Substitutions in a nanobody designed against Cas2

Target sequence, from the CRISPR-associated endoribonuclease Cas2: MFVILVYDVKAKRNNKILKTCRKYLRHVQKSVFEGNLTEAKLKRLKNELKKISNEKEDSIIIYRFETLKYSSKEVLGTYEEDSVFL

Starting binder sequence, a nanobody (VHH): QVQLQESGGGLVQPGGSLRLSCAASGFTIYDYGMSWVRQAPGEGREWVSYIRSGENITYYARSVKGRFTIARDNVKNTLYLLMDSLKSDDTAVYYCARFDIDTKRLKVTLHWGQGTQVTVSS

The two are predicted to dock like this:
Amino acid sequence: MFVILVYDVKAKRNNKILKTCRKYLRHVQKSVFEGNLTEAKLKRLKNELKKISNEKEDSIIIYRFETLKYSSKEVLGTYEEDSVFL
Amino acid sequence: QVQLQESGGGLVQPGGSLRLSCAASGFTIYDYGMSWVRQAPGEGREWVSYIRSGENITYYARSVKGRFTIARDNVKNTLYLLMDSLKSDDTAVYYCARFDIDTKRLKVTLHWGQGTQVTVSS
């Protein structure tokens, strides 16, 4: 599946989040990563990000583009959602 | 105004080929991540392919990998989808889309064209 990952995290955790994302995805621009992942690799990435992020302070959004029917969005941490969809 | 106009759809036989075009106006196609998305009758939209802003890095859905090629012509400001070995399952309306990434709001939104019909008859 193709994913776009965007985040807004506290400066003290930024380097760890960036290095973790680079293990799985390609850095496109400030706080934006993209690439192909398997479900297993995406699960692994999410678990690593949960360990190093702060649920109350950080926001990590993963946009999934799948072959079966549609795009979906996964939220790690806090995020105020608008009604705009992929 | 941002506008995307798809063309090149039509009726083809299984195993046939088509080239879809998406003429962009109001923005420079090189500066944005661009995609093809399709919608079969009675189905949700399915992502097909993506090309990265500023680079020729491409990604494909597994269902089309090896058969479809996304490309762009920066002089004509046009996105292409080259489709080979077409199957009946490829019958859909094909949309061109521009990816807008707002890093402050953490939003990815797509600007869509009107679509072009591809019909693969068995």

The site lay mainly on the β-strands of the target. F2, I4, V6, V32, I61, Y63 and F65 offered a largely hydrophobic surface, accompanied by polar and charged residues such as D8, R26, E34 and N36. The starting nanobody met it with CDR2, CDR3 and framework residues 45 to 47. All structures and binding effects described here were calculated, and none was measured. Residues are numbered sequentially along each chain, without an antibody numbering scheme. Each mutant was made from and compared with the baseline, meaning the best design up to that point.

The first mutant combined R to Q at position 52 in CDR2 with I to L at position 101 in CDR3. R52 had formed a salt bridge with target E34 while lying against the like-charged target R26, and I101 had touched target V32. The pair was predicted to weaken binding. Q52 rested on target V28 and no longer reached E34, whereas L101 still met V32. Losing the salt bridge may have cost more than was gained by relieving the repulsion, although the two substitutions were not separated.

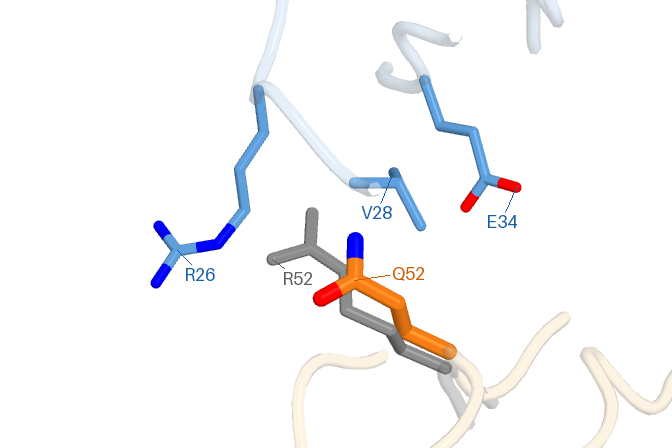
R to Q at position 52 near target R26, V28 and E34, with the old side chain in gray, the new one in orange and target residues in blue. Each close-up shows one of several predicted models, with close polar atoms joined by dashes; the discussion ignores those that don't recur across predictions.

The next substitution was S to M at position 53 in CDR2, where the serine had made no consistent contact with the target. It was favored by the calculation, and this mutant became the baseline. M53 only grazed target Q29. Nearby, binder Y59 gained a hydrogen bond to target E34, while binder Y50 and R52 lost their packing against target E34 and R26, respectively. The benefit may have come from a small rearrangement of CDR2, since the methionine's own contact explained little.

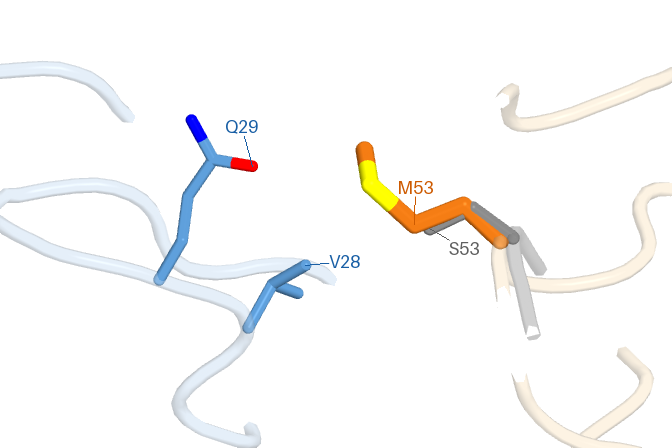
S to M at position 53, with target V28 and Q29.

In CDR3, F to H at position 99 replaced a ring that had rested on target I4 and F65. The modelled interaction got weaker. H99 retained F65 but lost I4, and binder Y59 lost its contacts with target E34. The smaller, more polar histidine probably left the hydrophobic surface around I4 less well covered.

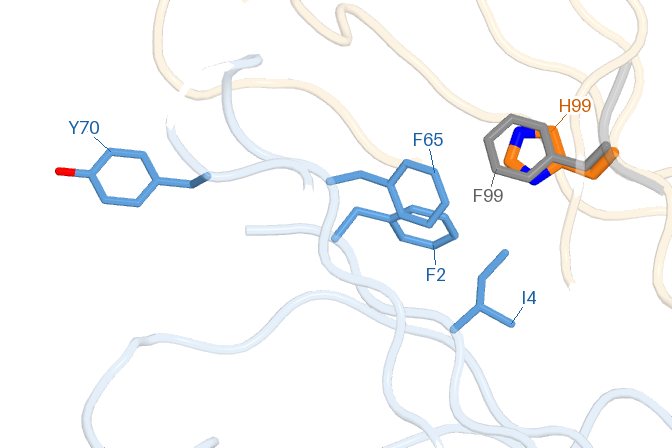
F to H at position 99, with target F2, I4, F65 and Y70.

Y to M at position 50 altered a CDR2 residue that had lain against target F2 and hydrogen bonded to target E34. The calculation disfavored it. M50 still touched F2, but the hydrogen bond was gone. Methionine apparently reproduced part of the tyrosine's nonpolar contact while offering no equivalent of its hydroxyl to the carboxylate.

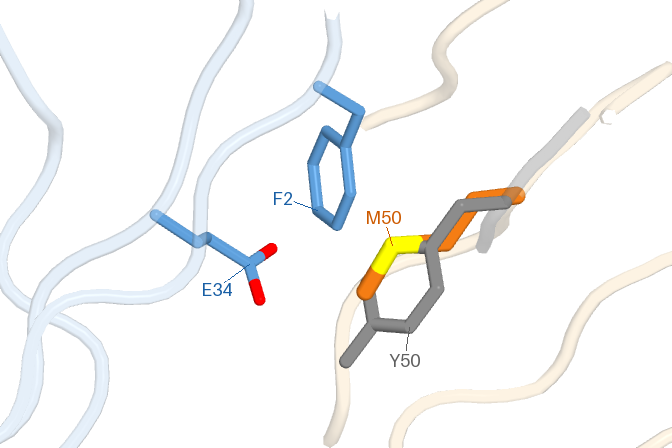
Y to M at position 50, with target F2 and E34.

L to N at position 110 changed a CDR3 residue that had no persistent target contact in this baseline. Predicted binding weakened. N110 both touched and hydrogen bonded to target Y70, but elsewhere binder Y59 lost its hydrogen bond to target E34 and binder R52 left target V28. The local contacts did not explain the result, though a new hydrogen bond need not repay the cost of removing water from an amide.

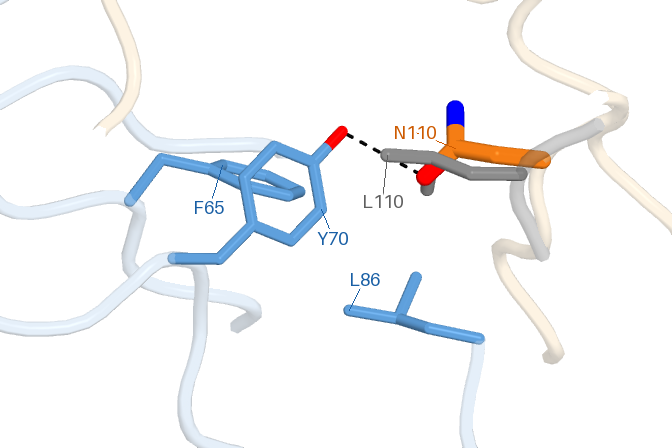
L to N at position 110, with target F65, Y70 and L86.

Another CDR3 mutant paired L to I at position 106 with L to P at position 110. L106 had sat among target V6, Y7, D8, S59, I61 and Y79 and made a backbone hydrogen bond to target Y63, while L110 had lacked a regular partner. The modelled interaction became much weaker. The nanobody shifted on the target, I106 lost S59 and Y79, P110 met target F65, and binder Y59 left target N36. Either the β-branched isoleucine or the backbone restriction of proline could have disturbed the fit of the loop.

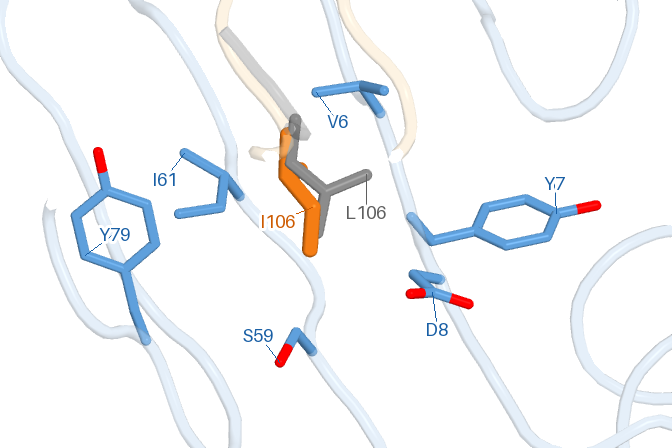
L to I at position 106, with target V6, Y7, D8, S59, I61 and Y79.

Y to V at position 50 was then combined with K to R at position 107 in CDR3. Y50 had contacted target F2 and hydrogen bonded to E34, and K107 had only brushed target Y63, Y79, E81 and D82. This combination was disfavored by the calculation. V50 kept F2 and R107 made slight contact with Y63, but target E34 lost its hydrogen bonds from both position 50 and binder Y59. The missing hydroxyl was again a plausible cause, although a contribution from R107 could not be excluded.

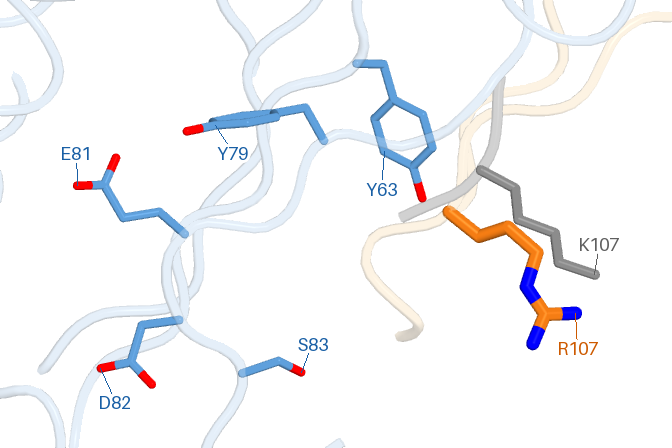
K to R at position 107, with target Y63, Y79, E81, D82 and S83.

The following mutant carried R to S at position 52 and L to P at position 106. R52 had touched target V28 and formed the salt bridge with E34, and L106 had occupied the patch around target V6 and I61. Together they were predicted to strengthen binding, and both joined M53 in the baseline. S52 hydrogen bonded to target R26 and E34, binder E55 gained a salt bridge with R26, and binder Y50 and M53 settled against target I4 and Q29, respectively. P106 kept most of the leucine's contacts, giving up Y79 and the backbone hydrogen bond to Y63. Serine plausibly suited the oppositely charged R26 and E34 because its hydroxyl can both accept and donate hydrogen bonds, and it engaged them where the longer glutamine had not. Proline may have stiffened CDR3, but this mutant alone could not apportion the gain.

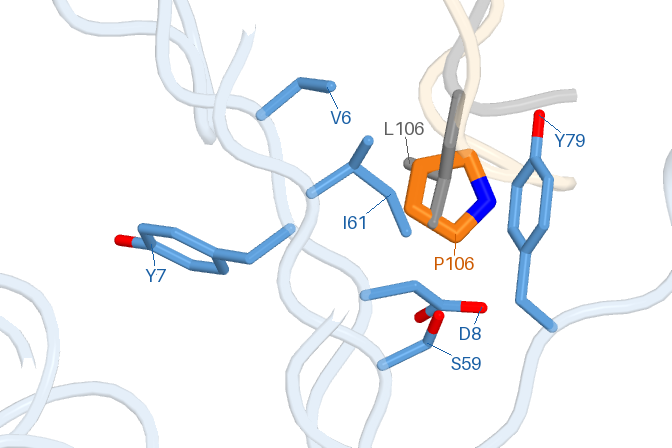
L to P at position 106, with target V6, Y7, D8, S59, I61 and Y79.

On this baseline, F to H at position 99 was paired with V to I at position 108, also in CDR3. F99 had touched target I4 and F65. V108 had touched target Y63 and F85 and made a backbone hydrogen bond to Y63, but had lost its contact with I4 in the preceding step. The modelled interaction got stronger, and both substitutions were carried forward. H99 again contacted only F65, while I108 kept the valine's contacts and also reached I4. The extra carbon of isoleucine may have covered the surface that histidine vacated, which would reconcile this result with the earlier one for H99 alone. However, I108 was not tested by itself, and the background had also changed.

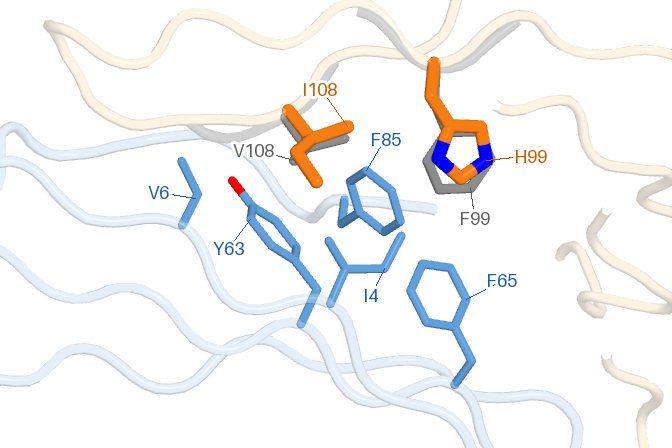
V to I at position 108 and F to H at position 99, with target I4, V6, Y63, F65 and F85.

Y to E at position 50 replaced a tyrosine that now lay against target F2, I4 and E34 and still hydrogen bonded to E34. It was strongly disfavored by the calculation. No reliable bound arrangement emerged, so new contacts could not be assigned. A carboxylate would be expected to repel E34 and to be poorly solvated beside F2 and I4.

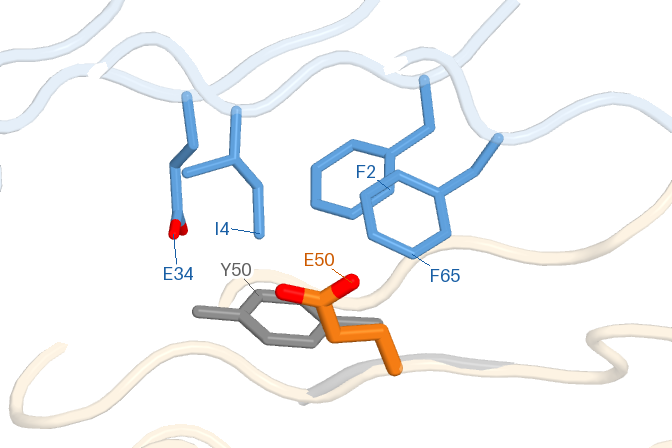
Y to E at position 50, superimposed on the baseline pose, with target F2, I4, E34 and F65.

The next mutant combined I to Q at position 108 with L to G at position 110. I108 had contacted target I4, Y63 and F85, and L110 had by now come to rest on F85 as well. Predicted binding fell sharply, and the nanobody could not be placed on the target with confidence. Putting an amide on a hydrophobic patch and deleting a nearby side chain probably removed much of the nonpolar support for CDR3, and glycine may also have loosened the loop.

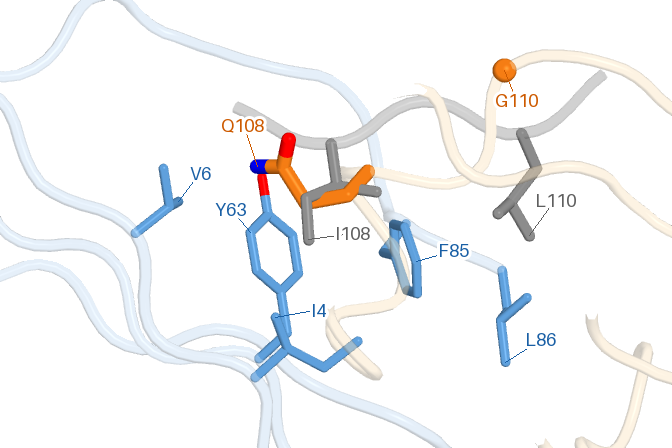
I to Q at position 108 and L to G at position 110, superimposed on the baseline pose, with target I4, V6, Y63, F85 and L86.

Y to L at position 50 exchanged the ring that met target F2, I4 and E34 for a branched aliphatic group. This was predicted to weaken binding. L50 touched only F2, and binder Y59 gained a hydrogen bond to target E34 while losing N36. As with methionine, hydrophobicity alone seemed insufficient to replace the reach and hydroxyl of tyrosine.

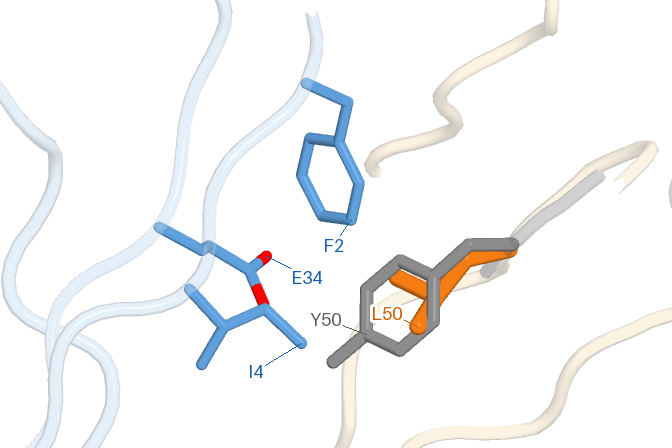
Y to L at position 50, with target F2, I4 and E34.

P to L at position 106 restored the original residue where proline had contacted target V6, Y7, D8, S59 and I61. The modelled interaction weakened. Leucine kept those partners and recovered both target Y79 and the backbone hydrogen bond to Y63, although binder Y50 lost target I4. This single substitution showed that the calculation preferred proline in this background despite its fewer contacts, perhaps because its ring held CDR3 in a suitable shape.

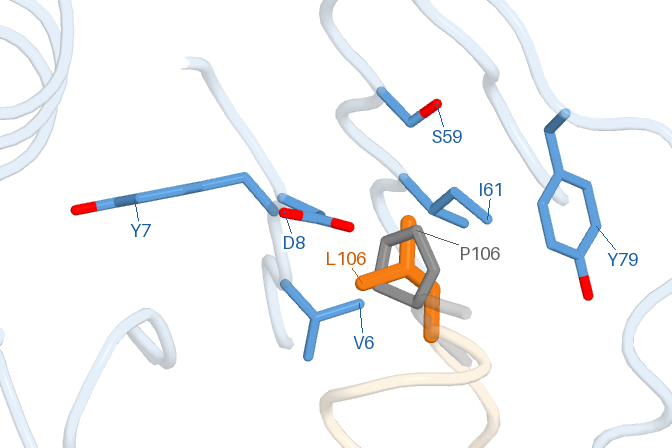
P to L at position 106, with target V6, Y7, D8, S59, I61 and Y79.

Within CDR2, Y to K at position 50 was combined with I to M at position 57. Y50 had spanned target F2, I4 and E34, and I57 had leaned on target R26. The calculation disfavored the pair by a wide margin and gave no dependable structure of the complex. Lysine could in principle pair with E34, but its flexible, charged side chain was probably a poor substitute for a ring beside F2 and I4. The effect of M57 was not resolved.

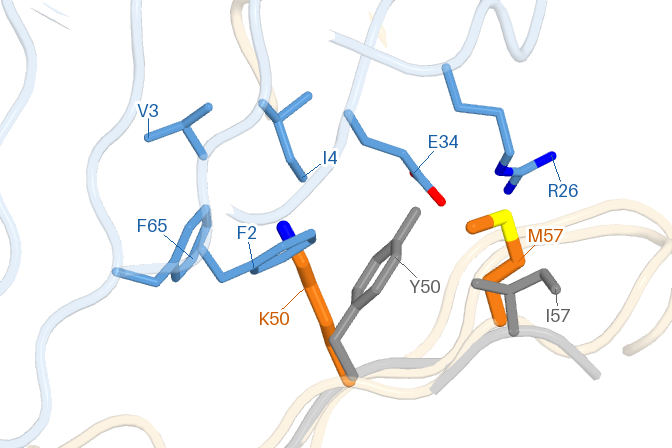
Y to K at position 50 and I to M at position 57, superimposed on the baseline pose, with target F2, V3, I4, R26, E34 and F65.

P to L at position 106 was next tested with I to M at position 108. P106 had covered the patch around target V6 and I61, and I108 had touched target I4, Y63 and F85. Binding was predicted to be weaker. L106 made the same contacts as proline, while M108 kept I4 and Y63, including the backbone hydrogen bond, and exchanged F85 for target F65. Since L106 alone had already been disfavored, the loss could not be attributed specifically to methionine.

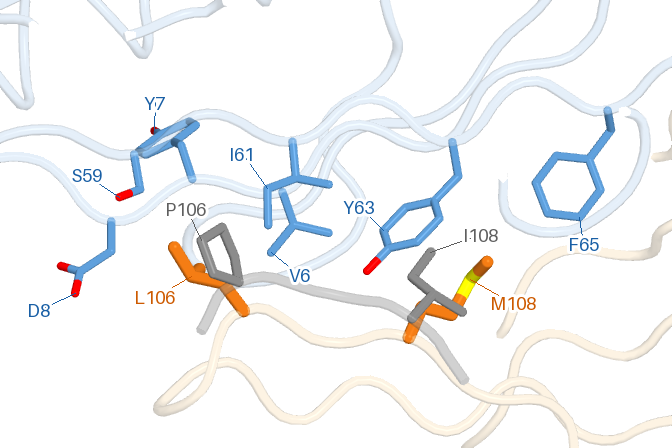
P to L at position 106 and I to M at position 108, with target V6, Y7, D8, S59, I61, Y63 and F65.

Y to N at position 59 changed a CDR2 residue that had lain across target F2, G35 and N36. The modelled interaction got far weaker. N59 retained only F2, which suggested that the short amide could not cover the stretch at G35 and N36. Glycine leaves the backbone exposed, and a flat aromatic ring is well suited to such a surface.

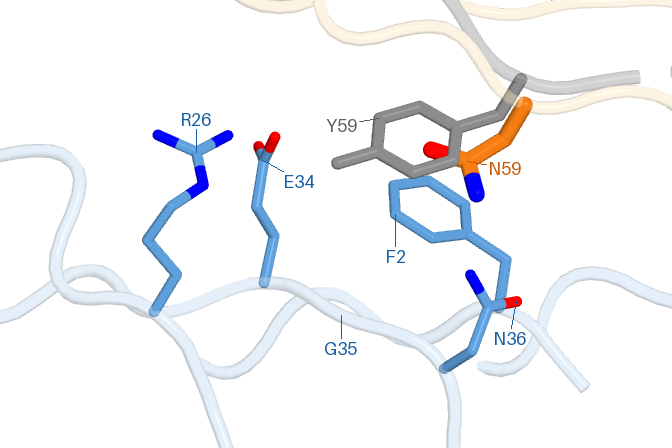
Y to N at position 59, with target F2, R26, E34, G35 and N36.

In CDR3, I to S at position 101 was paired with R to S at position 105. I101 had rested on target V32, whereas R105 had made only marginal contact with target S59 and Y79. The substitutions were predicted to weaken binding greatly, and the position of the nanobody became uncertain. Loss of the hydrophobic contact with V32 was one plausible cause, but either substitution might also have altered the conformation of the loop.

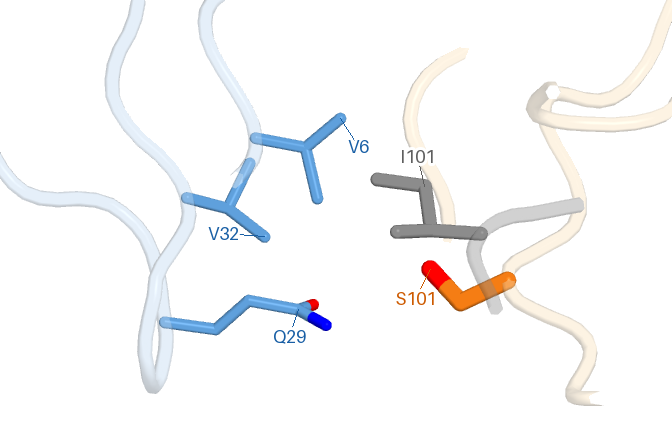
I to S at position 101, superimposed on the baseline pose, with target V6, Q29 and V32.

Y to S at position 59 replaced the tyrosine that contacted target F2, G35 and N36. It was heavily disfavored by the calculation. S59 touched only F2, and binder S52 lost its hydrogen bonds to target R26 and E34, although binder I101 and I108 both gained contact with target V6. Together with the asparagine result, this suggested that a small polar group could not stand in for the ring, which may also have helped to position neighboring CDR2 residues.

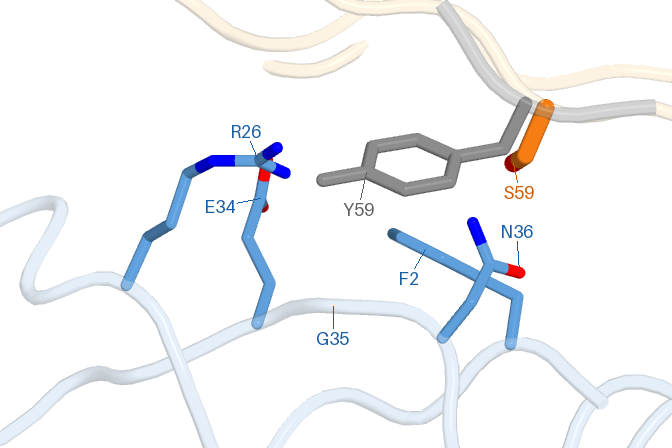
Y to S at position 59, with target F2, R26, E34, G35 and N36.

The best design overall carried R to S at position 52, S to M at position 53, F to H at position 99, L to P at position 106 and V to I at position 108. The calculation favored it far above the starting nanobody, and its interface was predicted with confidence.

Final binder sequence: QVQLQESGGGLVQPGGSLRLSCAASGFTIYDYGMSWVRQAPGEGREWVSYISMGENITYYARSVKGRFTIARDNVKNTLYLLMDSLKSDDTAVYYCARHDIDTKRPKITLHWGQGTQVTVSS

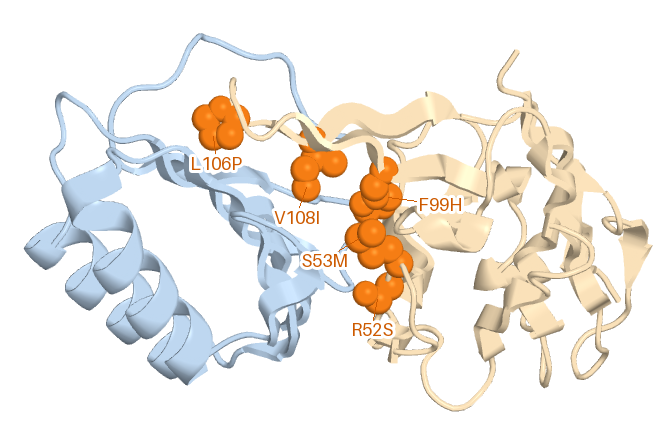
The final complex, with the target in pale blue, the binder in pale orange and the side chains that differ from the start as orange spheres.

Overall, the predictions favored a binder that covered the hydrophobic strands of Cas2 while supplying polar partners for target R26 and E34. In CDR2, this meant tyrosine at position 50, to span target F2 and I4 and hydrogen bond to E34, and tyrosine at position 59, to lie over F2, G35 and N36. The preferred design also had a small hydroxyl-bearing residue at position 52, a salt bridge from binder E55 to target R26, and methionine at position 53 beside target Q29. In CDR3, the predictions favored proline at position 106 and, on the evidence of paired substitutions, aliphatic side chains at position 101 against target V32, at position 108 against I4, Y63 and F85, and at position 110 against F85. Histidine at position 99 was favored only in the company of I108. Framework residues, which were not varied, completed the modelled interface, notably W47 on target F2 and F65, E43 in a salt bridge with target K69, and W112 on target L86. The calculations argued against aliphatic or charged residues at position 50, small polar residues at position 59, asparagine at position 110, and combinations that made position 101 or 108 polar or put glycine or proline at position 110.